The binder covers a surface of McrC, a subunit of a 5-methylcytosine-specific restriction enzyme from Corynebacterium maris, where several helices meet their neighbouring loops. Aliphatic and aromatic side chains lie there alongside charged ones. The binder is an 89-residue miniprotein with three helices. All structures and outcomes here are computational predictions rather than measurements, and real binding may differ.

Target sequence: MITAAELMLDLSIPEPGAGADPVVAPKDEDGYLRTLFEKAVGGFYTKFFQPRGWTVQTGKWLSWNEAESTPRMSAILPKMQTDIILRPPSRPPIIVDTKFTRVIRANQYTQERLKSEYLYQMYAYVRSQEGNSEFGPATAGLLLHPVVDDDVREWTFIGMHAFGVATVDLAGKYSAIVAQLRAAVDVPDGPHR

Starting binder: MSEKELDKRVEVGLEGYKEFLKEDGEEEEESDEEIKEFLRKLIKELYKAKEEAKPSNDPDEPDEEGRKEITLEQIALMAAFLAFMLLRN

Structure prediction before any mutation:
Amino acid sequence: MITAAELMLDLSIPEPGAGADPVVAPKDEDGYLRTLFEKAVGGFYTKFFQPRGWTVQTGKWLSWNEAESTPRMSAILPKMQTDIILRPPSRPPIIVDTKFTRVIRANQYTQERLKSEYLYQMYAYVRSQEGNSEFGPATAGLLLHPVVDDDVREWTFIGMHAFGVATVDLAGKYSAIVAQLRAAVDVPDGPHR
Amino acid sequence: MSEKELDKRVEVGLEGYKEFLKEDGEEEEESDEEIKEFLRKLIKELYKAKEEAKPSNDPDEPDEEGRKEITLEQIALMAAFLAFMLLRN
């Protein structure tokens, strides 16, 4: 168990009275809160699903499946870092990407569309790994957002891949939060399953 | 947000954290002081994000219909959940 002090150091959060002056400036607020949300969700899924036979991976890097590259290309290609990968028994893996943008606002999806850059990124993640035996052709992608006073869980299939958008109301009661986090990763069966 | 209001929200957050412990069947391992210090930082960051998301005072900026502003109590509850998951996992 990481103590509160160790967690604050690991997340670069200055601690009052914790020794030397706080020398780490707060990072970009969207980036900082996003990192905390990512770790909280990853911790929950680890605690809940690993006893049930799932594998939960956090912060895993994915590479492009290069066939042939010109001399500098491999050094230039960016790697892709995922937030959370869930591997349920006997079902395709789920790449979960946590987002914190606009999470402070309620009713986010009643008036706003999903940002295309989030969908494009998730599409690249699942498509780039189709030939990777650790993932396969039916890997699911989920965009998970914290919200207030909302409960969104929508899925579609684009090709063989399930893509989902889900919310979790972090101001809700514990049992409701748990139910939303569990339901968020309940991927629907596709046409060939 | 004043220091007095922040102290009040930290106490709300601590109460929420302890409710999560109770509902999850866990026993307290961190001191109240350790939990409060973490909650204080979380609440400050969430409040700052809330303030940055506000419409400007520019009267020409359109009001987004159907949106609700997050309350300070909701911020405290969000911080309680984040602290619970981060400290207990």

The starting design is the first running best, and each step mutates the running best and is compared with it. Step 1 is E45A, in helix 2, where the glutamate rests against the target's Tyr32 and Leu33, close to the like charge of Glu29. Predicted binding is unchanged. Alanine still touches Tyr32 and Leu33, which suggests that the charge matters little here, and the mutation is not kept.

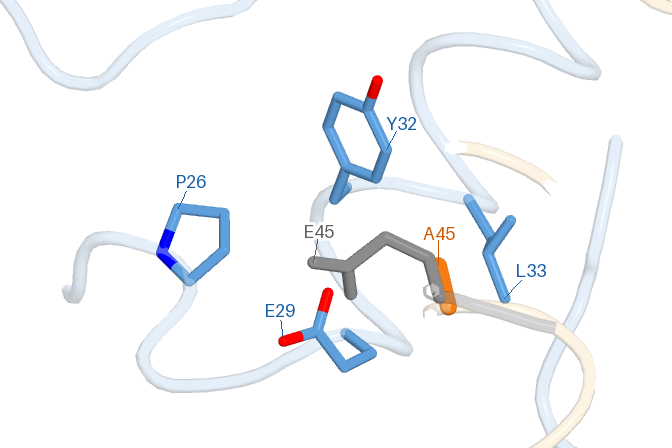
E45A near the target's Glu29, Tyr32 and Leu33, with the old side chain gray, the new one orange and target residues blue. Here and below, any dashes link polar atoms that lie close in one sampled model; only those that persist from model to model count as bonds in the text.

Step 2 combines E37Y+K48Q+E65R+L87V. The binder's Glu37 grazes the target's Met8, Lys48 pairs with its Glu29, Leu87 lies against its Ala4, and Glu65 has no lasting contact. The set is predicted to be tolerated, without gain, and is dropped. The new tyrosine settles on Met8, perhaps offsetting the lost salt bridge and a valine that only brushes the target's Leu7.

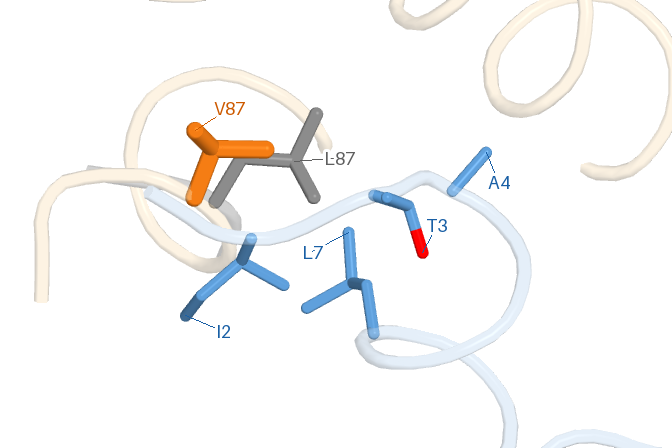
L87V with the target's Ala4 and Leu7.

Step 3, M85E, replaces a helix 3 methionine that lies against the target's Ala40 and Phe44. The design ranks better and becomes the running best. Glutamate keeps that packing and hydrogen-bonds to the target's Tyr174, as the binder's Arg88 now does, while the binder's Asp24 loses its bonds to Tyr174 and Lys47. The site seems to suit a side chain with a nonpolar stem and a polar tip.

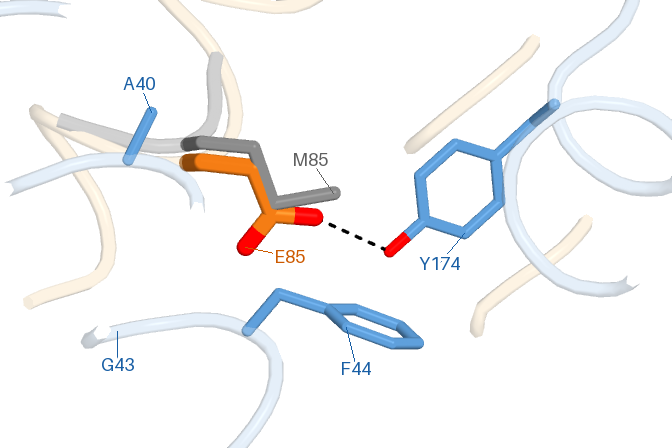
M85E among the target's Ala40, Phe44 and Tyr174.

Step 4 is E23A+E37R+L42M+R67Y. The binder's Glu23 touches the target's Tyr174 and bonds to its Ser175 backbone, Arg67 pairs with its Glu112, Leu42 skims its Leu36, and Glu37 is free. Predicted binding is weaker. The binder shifts, and the new tyrosine lies against the target's Phe100 and bonds to its backbone. This apparently fails to repay the lost polar bonds and lost packing against the target's Ile104 and Phe37.

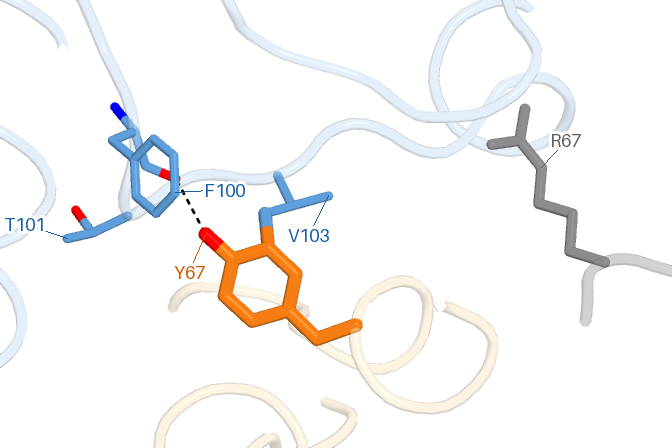
R67Y by the target's Phe100 and Val103, with the old binder laid onto the new pose.

Step 5, E23Q+A49G+E52P+E64R, alters the same Glu23, an alanine lightly touching the target's Leu33 and Ile104, and two glutamates without steady partners. The result is a large predicted loss. The binder can no longer be placed reliably, so contacts offer no explanation, though glycine and proline could both destabilize helix 2.

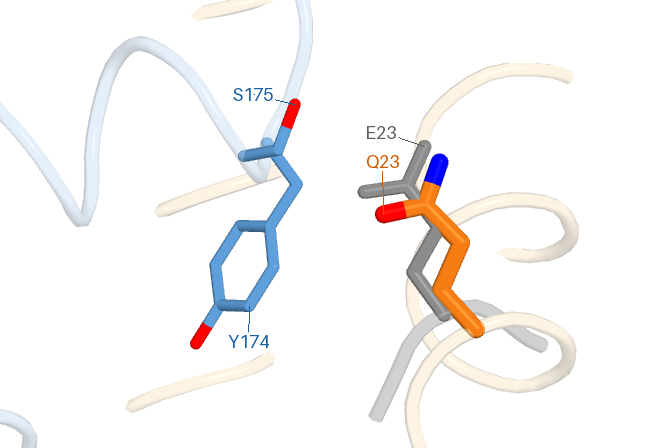
E23Q near the target's Tyr174 and Ser175, with the variant laid onto the earlier pose.

In step 6, L42V+K44A+D63N+Q74W, the main contact at stake is that of the binder's Gln74 with the target's Val148 and Ala171. Leu42 lies at the edge of contact, and the other two positions have none. This design ranks far worse. No dependable binding geometry emerges; tryptophan may be too bulky for the site, but its effect is not isolated.

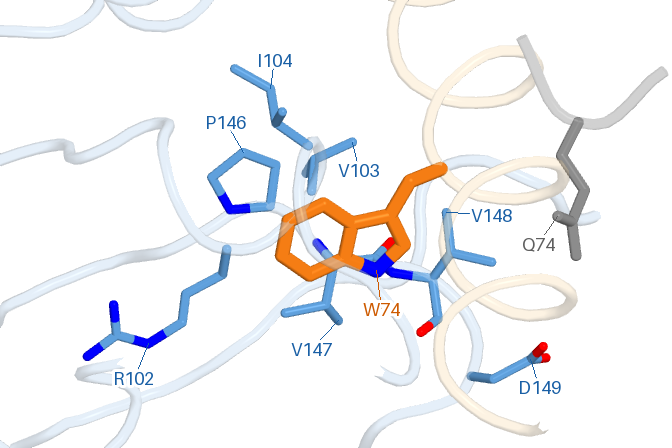
Q74W near the target's Ile104, Val148 and Asp149, with the variant laid onto the earlier pose.

Step 7 is F20Q alone, replacing a helix 1 ring that rests on the target's Tyr174. Predicted binding is greatly reduced. The binder's placement becomes uncertain, suggesting that this design depends on the phenylalanine, either for its contact or for support of the fold.

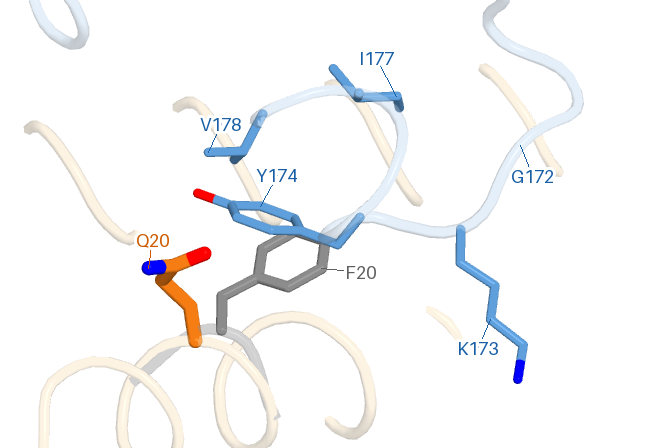
F20Q with the target's Tyr174 and Ile177.

Step 8 brings R9M+E37A+L42I+A80R. Of the old residues, only Leu42 reaches the target, with a faint touch on Leu36. The combination is predicted to be advantageous, and all four mutations join M85E in the running best. The binder's Ile42 now sits firmly against Leu36, and its Arg80 hydrogen-bonds to the target's backbone at Leu170, Ala171 and Gly172. Arginine is long and rich in hydrogen-bond donors, a good match for a loop's exposed carbonyls. Either change could underlie the gain, while the other two positions still make no contact.

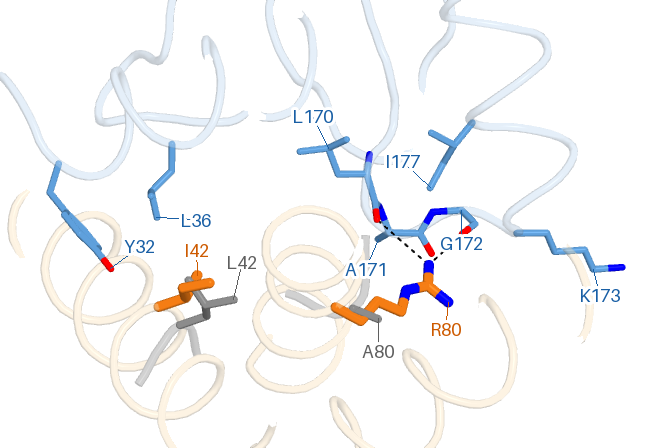
A80R and L42I with the target's Leu36, Leu170, Ala171 and Gly172.

Step 9, D24Q, replaces an aspartate that pairs with the target's Lys47 and both touches and hydrogen-bonds to its Tyr174. The design ranks about the same, so aspartate stays. Glutamine retains only the packing against Tyr174, implying that those polar bonds add little net benefit.

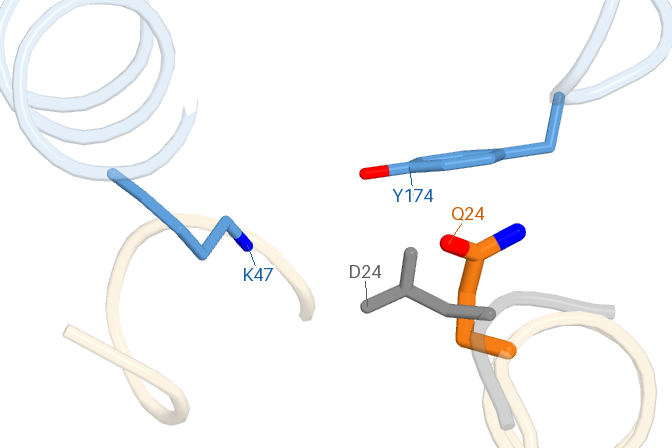
D24Q with the target's Lys47 and Tyr174.

Step 10 is L46Q, at a helix 2 leucine lying against the target's Leu33 and Phe100. It is predicted to be severely damaging. Glutamine finds no lasting partner, the binder moves, and contacts elsewhere lapse. A polar amide is probably a poor substitute on this hydrophobic patch, where it would shed water with little in return.

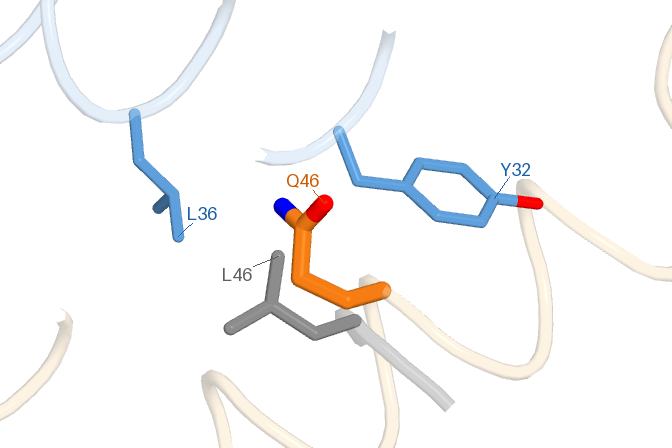
L46Q with the target's Tyr32 and Leu36, the old binder laid onto the new pose.

Step 11 repeats E45A on the present running best, whose glutamate still touches the target's Tyr32 and Leu33. There is neither a predicted gain nor a loss, and the mutation is left behind. Alanine holds that packing and also meets the target's Glu29, so a short side chain again seems sufficient.

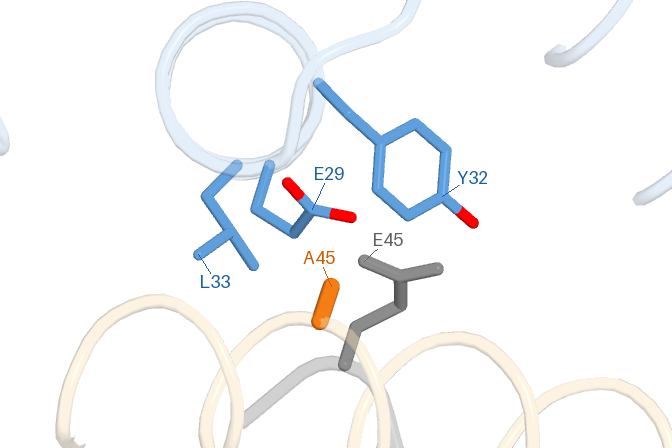
E45A beside the target's Glu29, Tyr32 and Leu33.

Step 12 is K41M+S56E+F81R+L86Y. The binder's Phe81 sits against the target's Leu170, Ile177 and Leu181, Leu86 against its Leu36, Lys39 and Ala40, and Lys41 against its Tyr32; Ser56 is free. Predicted binding is much weaker. Methionine keeps Tyr32, but arginine reaches only Ile177 and tyrosine loses Ala40. A charge placed among aliphatic side chains is a likely cause, though the larger residue at position 86 may share the blame.

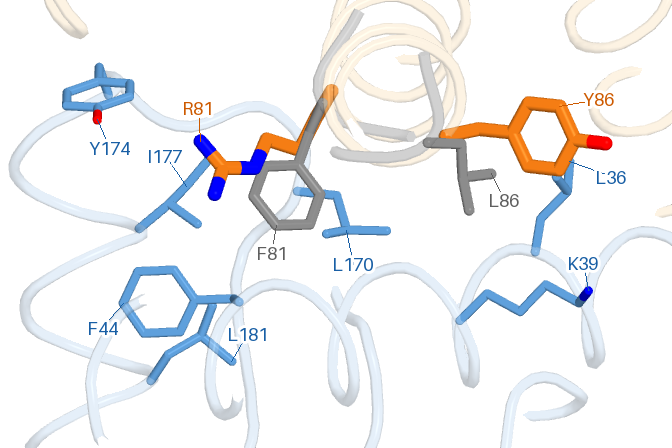
L86Y and F81R with the target's Leu36, Lys39, Leu170, Ile177 and Leu181.

Step 13, F38Y+E52D+D60N+R80I, replaces the backbone-binding Arg80 and a glutamate paired with the target's Arg102. The binder's Phe38 only brushes the target's Tyr32 and Leu36, and Asp60 has no partner. The variant ranks far worse. In a shifted pose, neither isoleucine nor tyrosine holds the target, and the new aspartate lies by the like-charged Glu29 of the target. Lost hydrogen bonds and repulsion may both contribute.

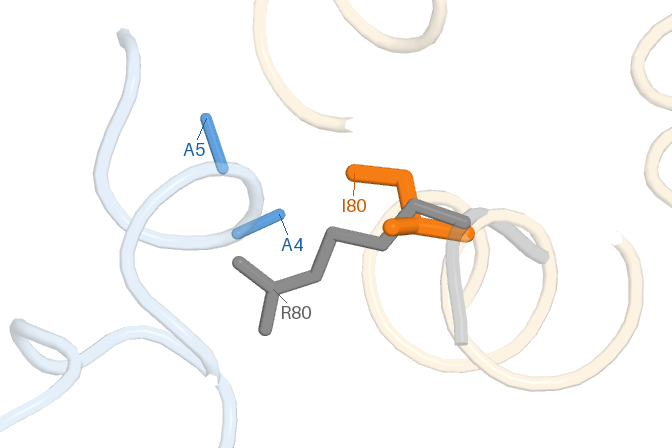
R80I with the target's Ala4 and Ala5, the old binder laid onto the new pose.

Step 14 is F38M+K41S+K50I+R88A. The binder's Phe38 and Lys41 lie by the target's Tyr32, Arg88 rests on its Lys47 despite their like charges, and Lys50 is free. A large predicted loss follows. Serine hydrogen-bonds to Tyr32 and isoleucine grazes the target's Ile104, but positions 38 and 88 lose touch and the binder shifts. The contacts do not single out a cause.

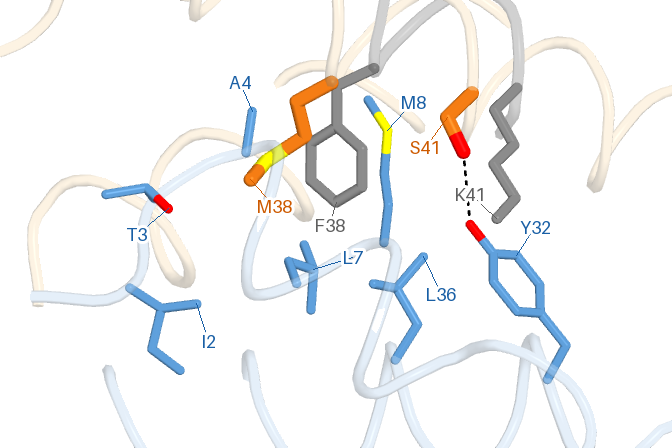
F38M and K41S with the target's Leu7, Met8, Tyr32 and Leu36.

Step 15 makes K41H+E61K+Q74R+L82I. The binder's Gln74 touches the target's Val148 and Ala171 and bonds to its Asp149; Lys41 meets its Tyr32, Leu82 meets its Phe37, and Glu61 lies near its Glu112. Predicted binding is essentially unchanged, and the running best stands. Arginine preserves the packing and forms a salt bridge with Asp149, and histidine bonds to Tyr32, but isoleucine loses Phe37. These effects may cancel.

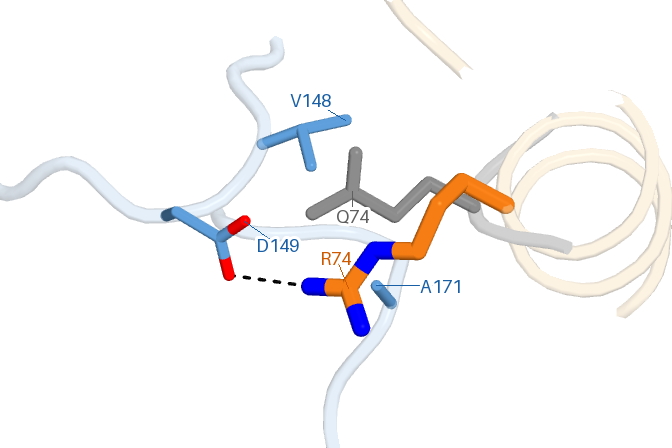
Q74R with the target's Val148, Asp149 and Ala171.

Step 16, L46R+E61G+L77M+R80A, revisits the binder's Leu46 on the hydrophobic patch, Glu61 near a like charge and Arg80 at the loop backbone, along with a leucine touching the target's Ala171. Predicted binding is sharply reduced. The pose shifts, with Arg46 still against the target's Leu33 and Phe100 and methionine against Ala171, while Ala80 makes no contact. A charge on a nonpolar patch and the missing backbone bonds are both plausible reasons.

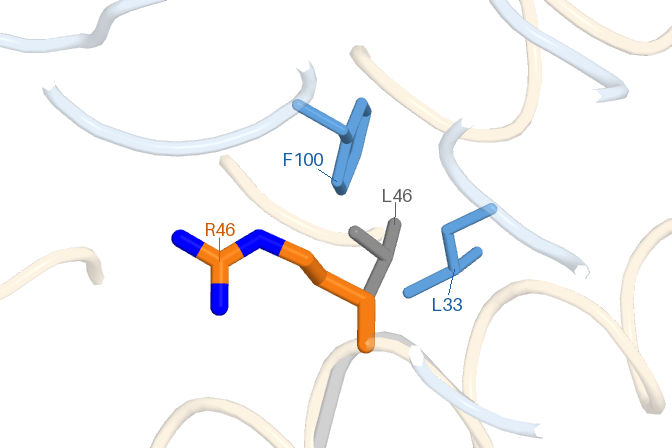
L46R with the target's Leu33 and Phe100, the old binder laid onto the new pose.

Step 17, E61D, shortens the loop glutamate near the target's Glu112. The mutation is predicted to be tolerated but is not adopted. Aspartate has no steady contact, and the binder shifts and loses the salt bridge from its Lys68 to the target's Asp149, which suggests that this pair is dispensable.

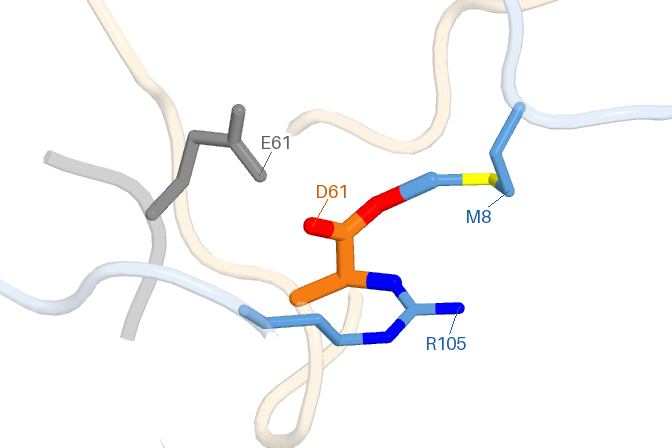
E61D with the target's Met8 and Arg105, the old binder laid onto the new pose.

Step 18 returns to F20Q, with the ring now touching the target's Ile177 as well as Tyr174. This time the design ranks about level with the running best, which is retained. Glutamine stays against Tyr174 and loses Ile177. The background differs from that of step 7 only by the step 8 mutations, whose added contacts may hold the binder in place without the ring.

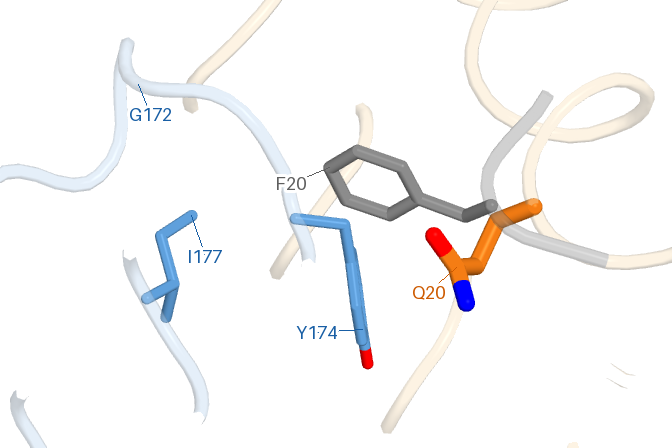
F20Q beside the target's Gly172, Tyr174 and Ile177.

The best design overall is that of step 8, carrying R9M+E37A+L42I+A80R+M85E. It ranks far better than the start, and its interface is predicted with confidence.

Final binder: MSEKELDKMVEVGLEGYKEFLKEDGEEEEESDEEIKAFLRKIIKELYKAKEEAKPSNDPDEPDEEGRKEITLEQIALMARFLAFELLRN

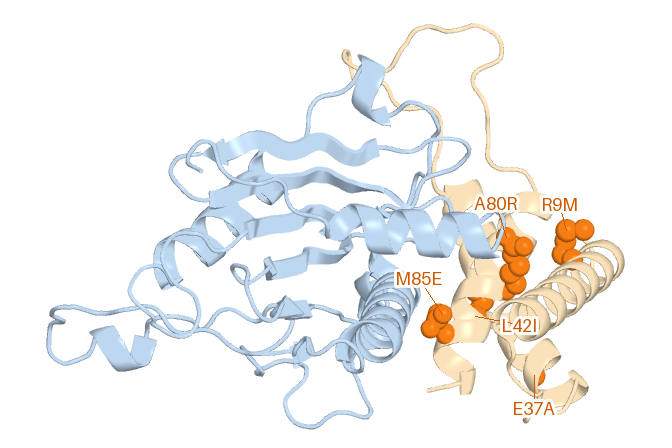
The final complex, with the target pale blue, the binder pale orange and side chains that differ from the start as orange spheres.

The predictions favor a binder that lays nonpolar side chains from helices 2 and 3 on this surface, with polar bonds beside them. The clearest case is the binder's Leu46 on the target's Leu33 and Phe100. Phe81 on the target's Leu170, Ile177 and Leu181, and Ile42 and Leu86 on its Leu36, fit the same pattern, although they change only in combinations. Among the binder's polar residues, glutamate is favored over methionine at position 85, where in the final design it covers the target's Ala40 and Phe44 and pairs with its Lys47. Arginine at position 80, reaching the target's backbone from Leu170 to Gly172, accompanies a predicted gain, and both combinations that remove it rank far worse.

Binder positions 24, 45 and 61 accept glutamine, alanine and aspartate respectively, whereas the ring at position 20 appears expendable only once the step 8 mutations are present. The predictions argue against polar or charged side chains at position 46 and, less certainly, against a charge at 81, tryptophan at 74, replacement of Phe38, and glycine or proline in helix 2.